Engineer: The target is the bacterial LexA repressor, with this sequence: MGYYDSVYSEELPHRAISLYMYLKERTDKKGQCFPAMSTIAEELNLSRRTIQRAVADLEKAGFIKTEQRFRRKGGKSSLLYTILK

The starting antibody Fv is: VH: EVQLQESGPSLVKPSQTLSLTCSVTGDSRRKLIWSWIRKFPGNKLEYMGYIFFLGQRHYHPSLKSRISITRDTSKNQYYLQLNSVTTEDTATYYCASDLRNVWGAGTTVTVSS VL: DIVLTQSPATLSVTPGDSVSLSCRASQSIDDDLHWYQQKSHESPRLLIKYADQLESGIPSRFSGSGSGTDFTLSINSVETEDFGMYFCQQSKKNTSTFGGGTKLEIK

How does it sit?

Analyst: All structures and effects here are computed, not measured. H: marks the heavy chain and L: the light, each numbered sequentially; unprefixed residues are the target's. CDR-H2 lies against Tyr8, Ile17, Met21 and Glu25. Aspartates in CDR-L1 and CDR-L2 pair with Arg15, Arg49 and Arg53, while CDR-L3 holds His14.

Engineer: What do H:Tyr50→Phe and L:Tyr50→Ser do?

Analyst: Predicted affinity decreases. H:Tyr50 in CDR-H2 originally rests on Tyr8, and L:Tyr50 in CDR-L2 on Arg15, Leu46 and Thr50. Serine probably cannot fill the latter space, but the mutant has no reliable pose, and either change could be responsible.

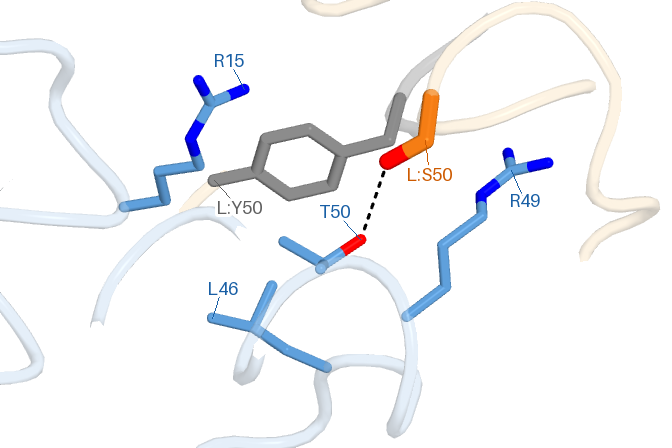
L:Tyr50→Ser near Arg15, Leu46, Arg49 and Thr50, with the old side chain gray, the new orange and target residues blue. The close-ups each come from a single predicted structure, whose polar contacts are dashed; the text goes by what most predictions agree on, which may be fewer bonds.

Engineer: And L:Asp31→Tyr with L:Tyr50→Trp?

Analyst: This is a far poorer predicted binder, with no dependable pose. L:Asp31 in CDR-L1 forms salt bridges with Arg15, Arg49 and Arg53. Tyrosine cannot supply that charge, and tryptophan may crowd the neighboring site.

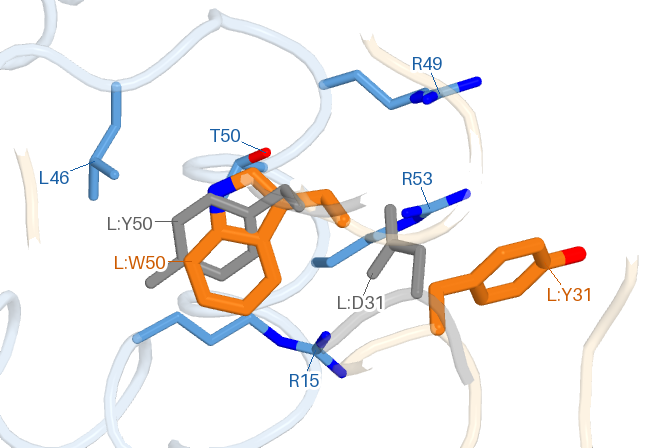
L:Tyr50→Trp and L:Asp31→Tyr with Arg15, Leu46, Arg49, Thr50 and Arg53.

Engineer: What about L:Tyr50→Trp with L:Ser96→Thr?

Analyst: The pair is predicted to weaken binding, and the pose is uncertain. L:Ser96 in CDR-L3 only grazes His14, so I suspect the tryptophan. Both smaller and larger replacements for L:Tyr50 fare badly, though neither is tested alone.

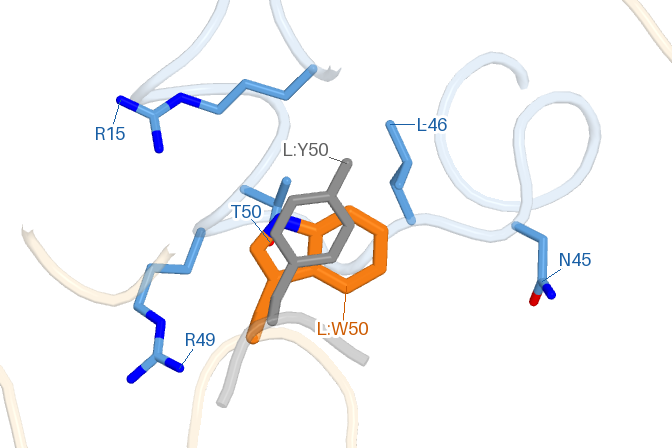
L:Tyr50→Trp with Arg15, Asn45, Leu46, Arg49 and Thr50.

Engineer: How does H:Phe52→Tyr fare?

Analyst: Predicted affinity is about the same. This CDR-H2 ring still lies against Tyr8 and Met21 but leaves Ile17. The added hydroxyl seems to offer little on this largely nonpolar surface.

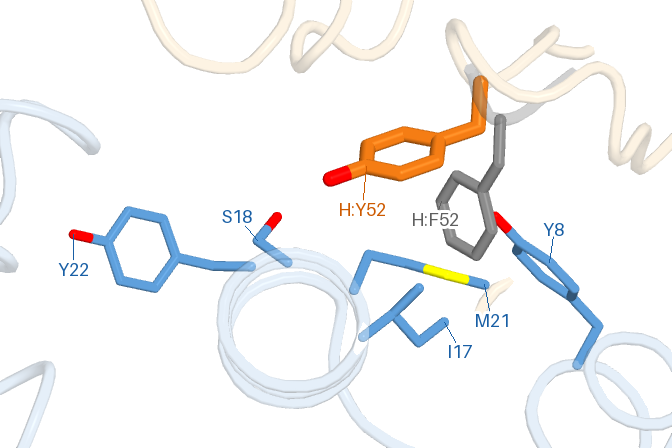
H:Phe52→Tyr with Tyr8, Ile17, Ser18, Met21 and Tyr22.

Engineer: And L:Ser91→Ala, in CDR-L3?

Analyst: It makes no real predicted difference. Alanine keeps the packing and the backbone-to-backbone hydrogen bond with His14, so the hydroxyl appears dispensable. Elsewhere, H:Tyr50 reaches His14 and L:Asp32 releases Arg15.

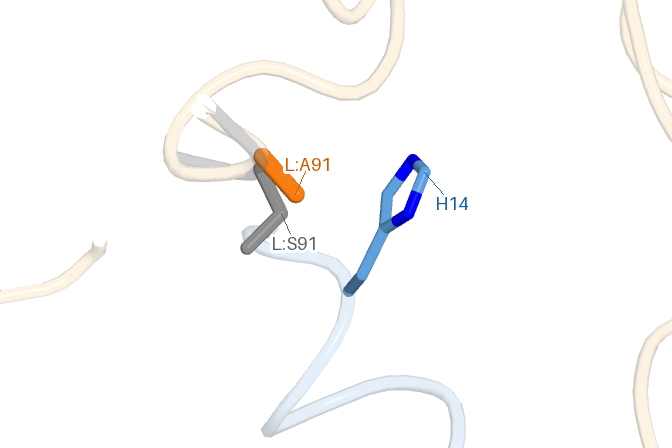
L:Ser91→Ala beside His14.

Engineer: What happens with H:Phe52→Lys and L:Asp30→Leu?

Analyst: The mutant is less likely to bind, by the model, and its placement is unreliable. Lysine replaces a ring on Tyr8, Ile17 and Met21 with a charge, while leucine cannot keep the CDR-L1 salt bridge to Arg15. Either might be costly.

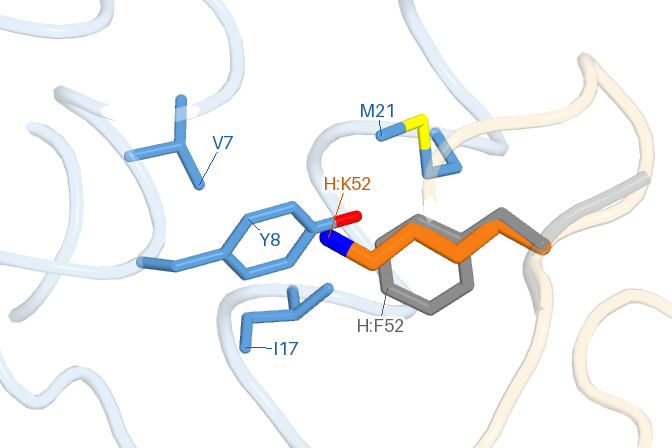
H:Phe52→Lys, laid onto the earlier design's pose, with Val7, Tyr8, Ile17 and Met21.

Engineer: What about H:Arg30→Tyr, in CDR-H1?

Analyst: Predicted binding holds level. Arginine only brushes Glu42 and Glu43, whereas tyrosine settles against Glu43, and H:Leu99 meets Leu46. The added contact brings no evident benefit.

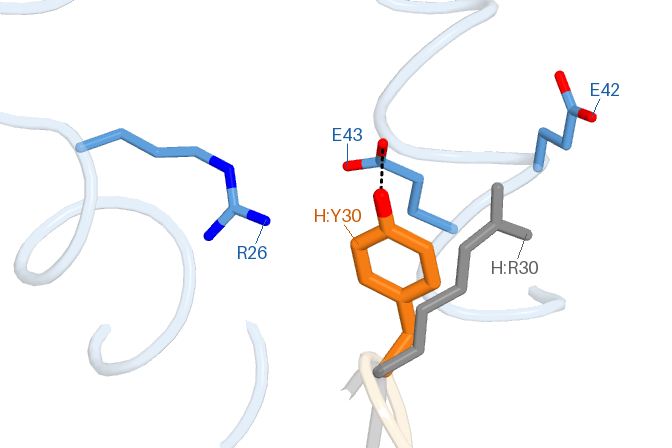
H:Arg30→Tyr with Arg26, Glu42 and Glu43.

Engineer: And L:Asp30→Met with L:Ser91→Arg?

Analyst: These are expected to hurt, and no trustworthy pose emerges. Methionine gives up the charge that pairs with Arg15. Arginine puts a long, positive side chain where a small one fits against His14, plausibly adding crowding and repulsion.

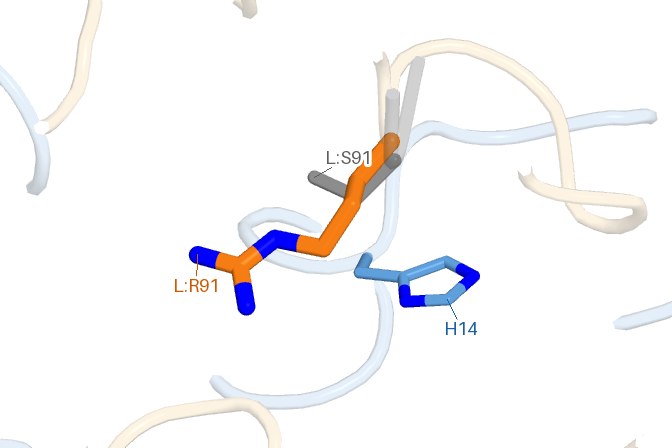
L:Ser91→Arg beside His14.

Engineer: Does H:Arg57→Leu matter?

Analyst: Hardly, by the prediction. This CDR-H2 position trades a faint touch on Tyr8 for one on Tyr4, suggesting it is peripheral. H:Gln56 leaves Tyr4, and the L:Tyr50 backbone loses its hydrogen bond to Arg49, without apparent cost.

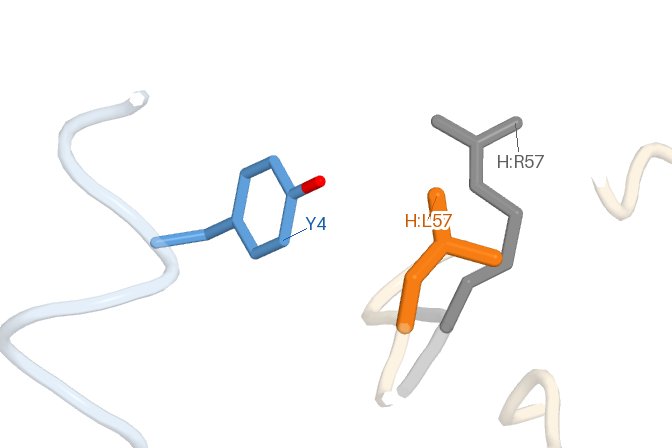
H:Arg57→Leu near Tyr4.

Engineer: How about H:Tyr50→Gly with L:Asp31→Asn?

Analyst: Predicted affinity stays similar, though the pose shifts. Glycine gives up Tyr8. Asparagine replaces the salt bridges with hydrogen bonds to Thr50 and Arg53, while L:Lys49 and L:Gln53 pick up Asn45. These new contacts may compensate, so the charge at L:31 is not indispensable.

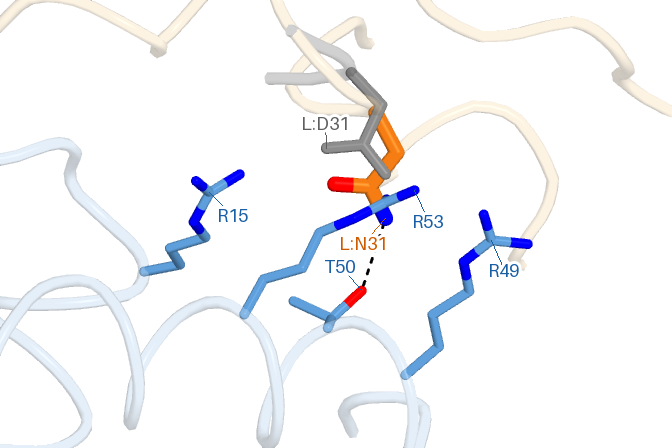
L:Asp31→Asn with Arg15, Arg49, Thr50 and Arg53.

Engineer: What do H:Gln56→Glu and L:Asp32→Asn do?

Analyst: Predicted affinity increases, and this mutant becomes the running best. In CDR-H2, glutamate abandons glutamine's contacts with Tyr4, Tyr8 and Met21. In CDR-L1, asparagine only skims Pro13 and Arg15, losing the salt bridge. L:Asp30 also releases Arg15, and L:Asp31 and L:Tyr50 lose their bonds to Arg49. These losses do not explain the gain, and neither change can be credited alone.

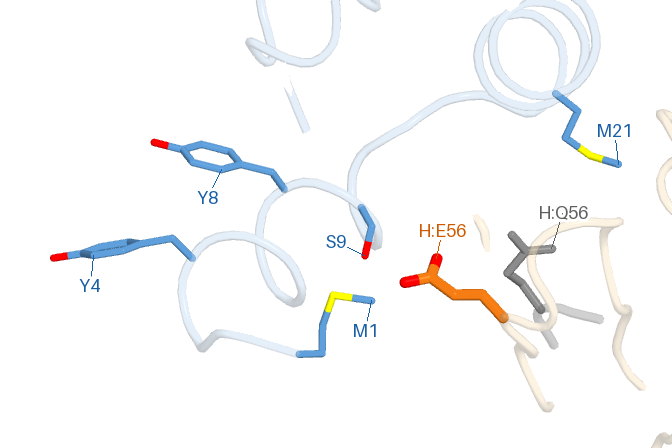
H:Gln56→Glu with Met1, Tyr4, Tyr8, Ser9 and Met21.

Engineer: On that background, what does L:Gln53→Glu do?

Analyst: It is predicted to strengthen binding and is carried forward. This CDR-L2 residue hydrogen-bonds to Ser47 and Thr50 both before and after. Glutamate has nearly the same shape, so the likely benefit is a charged acceptor for those hydroxyls, close to positive Arg49.

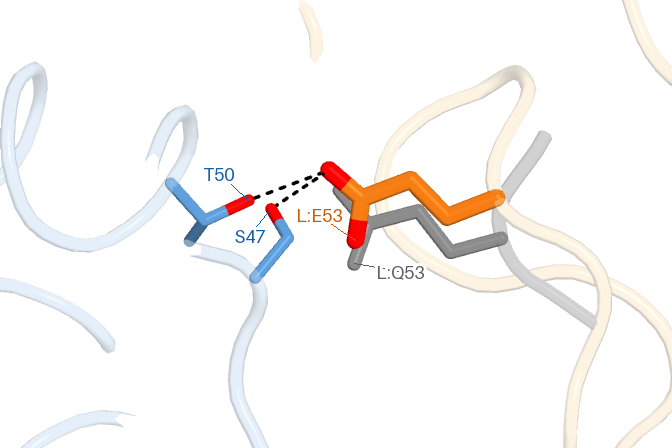
L:Gln53→Glu with Ser47 and Thr50.

Engineer: And H:Ile33→Phe with H:Phe52→Ile?

Analyst: Together they give a better predicted binder, the new running best. In CDR-H1, isoleucine scarcely reaches Ser18, whereas phenylalanine lies against His14 and Ile17. H:Ile52 keeps Met21 but yields Ile17. H:Leu32 also gains Met21, while H:Tyr50 leaves Tyr8 and L:Lys93 loses a hydrogen bond to His14. Relocating the ring may cover this helix better, although the changes are not separated.

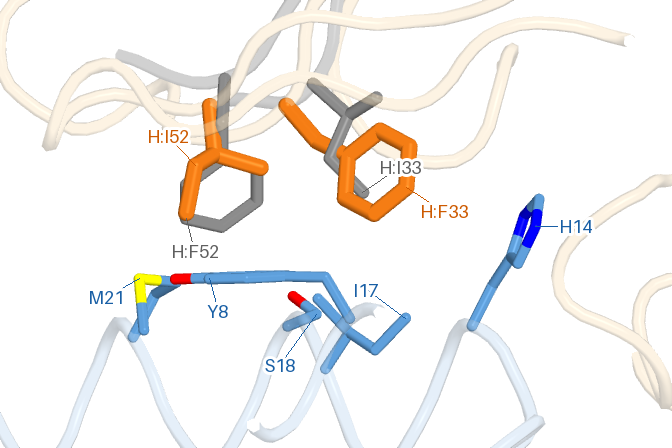
H:Phe52→Ile and H:Ile33→Phe with Tyr8, His14, Ile17, Ser18 and Met21.

Engineer: What about H:Arg30→Asn, H:Asp98→Asn and L:Ser96→Tyr?

Analyst: The model sees little difference from the running best. H:Arg30 by now pairs with Glu43 but sits near the like-charged Arg26; asparagine drops that salt bridge and hydrogen-bonds to Arg26. H:Asn98 in CDR-H3 just grazes His14. L:Tyr96 presses against His14, but H:Tyr47 and L:Asn94 lose their hold on it, so the effects may cancel.

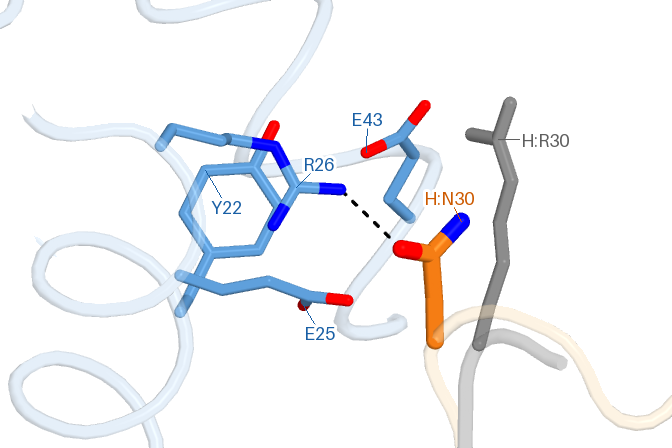
H:Arg30→Asn with Tyr22, Glu25, Arg26 and Glu43.

Engineer: And L:Glu55→Val with L:Asn94→Ser?

Analyst: Predicted affinity is essentially unchanged. Valine loses a marginal CDR-L2 contact with Asn45. In CDR-L3, serine exchanges hydrogen bonds with Tyr8 and Glu11 for one to the Ser9 backbone, rests on Glu10 and keeps His14. Either small polar residue seems to suit.

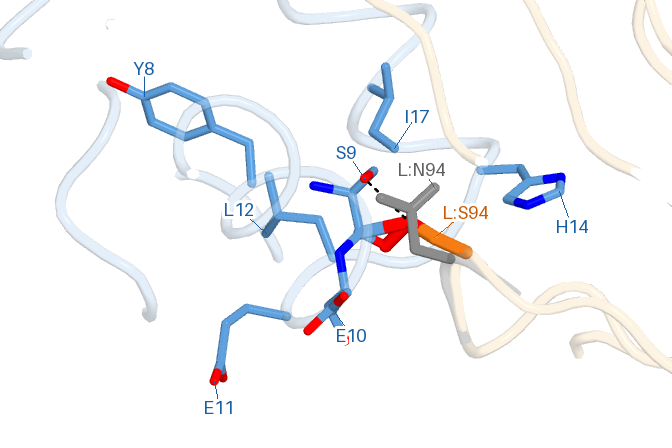
L:Asn94→Ser with Tyr8, Ser9, Glu10, Glu11, Leu12, His14 and Ile17.

Engineer: What does H:Arg30→Tyr do on the current running best?

Analyst: It is again predicted to be neutral. Tyrosine stays against Glu43 and replaces the salt bridge with a hydrogen bond. Removing the charge near Arg26 may offset the weaker pairing.

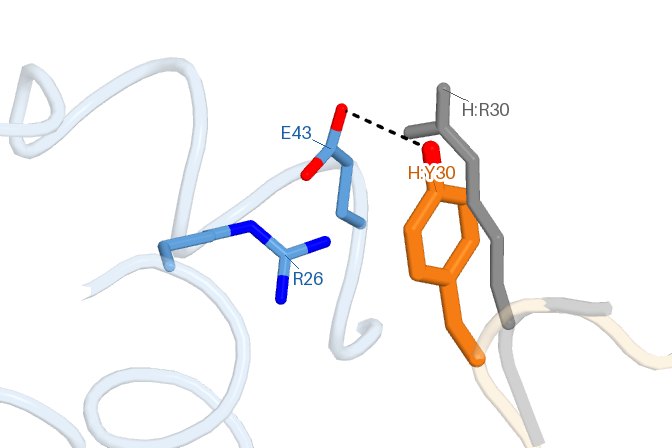
H:Arg30→Tyr with Arg26 and Glu43.

Engineer: How about H:Arg30→Asn, H:Phe53→Lys and L:Ser96→Tyr?

Analyst: The combination is expected to help and becomes the running best. In CDR-H2, lysine keeps phenylalanine's contact with Glu25 and adds a salt bridge. H:Asn30 only brushes Glu43, and L:Tyr96 again takes His14 as H:Tyr47 and L:Asn94 release it. Those two changes were neutral alongside H:Asp98→Asn, which points to the lysine without isolating it.

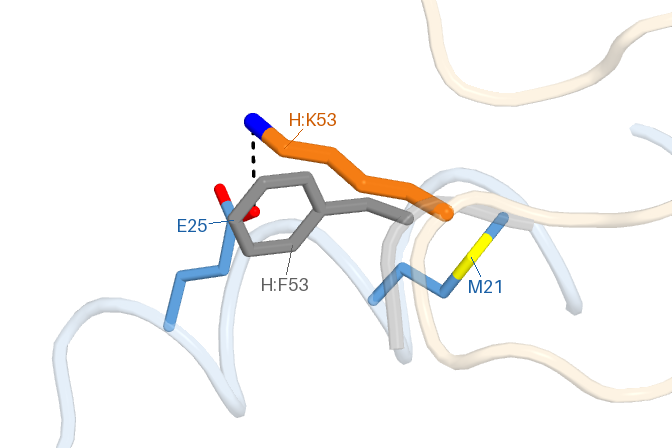
H:Phe53→Lys with Met21 and Glu25.

Engineer: Which design is best overall?

Analyst: That last mutant, a far better predicted binder than the start, with a confidently modelled interface. It carries H:Arg30→Asn, H:Ile33→Phe, H:Phe52→Ile, H:Phe53→Lys, H:Gln56→Glu, L:Asp32→Asn, L:Gln53→Glu and L:Ser96→Tyr.

Its sequence is: VH: EVQLQESGPSLVKPSQTLSLTCSVTGDSRNKLFWSWIRKFPGNKLEYMGYIIKLGERHYHPSLKSRISITRDTSKNQYYLQLNSVTTEDTATYYCASDLRNVWGAGTTVTVSS VL: DIVLTQSPATLSVTPGDSVSLSCRASQSIDDNLHWYQQKSHESPRLLIKYADELESGIPSRFSGSGSGTDFTLSINSVETEDFGMYFCQQSKKNTYTFGGGTKLEIK

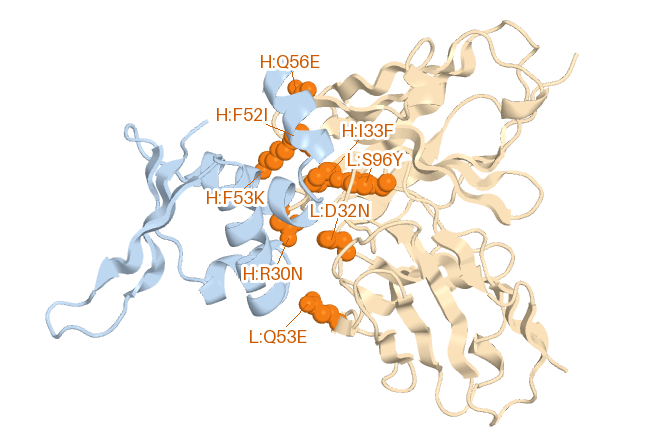
The whole final complex, with the target pale blue, the binder pale orange and side chains that differ from the start as orange spheres.

Engineer: What does this target want from a binder?

Analyst: The predictions favor nonpolar cover over His14, Ile17, Ser18 and Met21, from an aromatic H:Phe33 and aliphatic H:Leu32, H:Ile52, H:Leu54 and H:Leu99. His14 also takes a small residue at L:91, bonding through its backbone, and accommodates L:Tyr96.

Around that core, they favor complementary charge: H:Lys53 for Glu25, and L:Asp31, L:Asp52 and L:Glu53 for the patch of Arg15, Arg49 and Arg53. In the final model, L:Glu53 pairs with Arg49 as well as bonding to Ser47 and Thr50, and L:Tyr50 lies against Arg15, Leu46 and Thr50. H:30 and H:57 tolerate substitution.

On evidence from combined changes, the predictions disfavor serine or tryptophan at L:50, lysine at H:52, arginine at L:91, and large uncharged replacements for L:Asp30 or L:Asp31.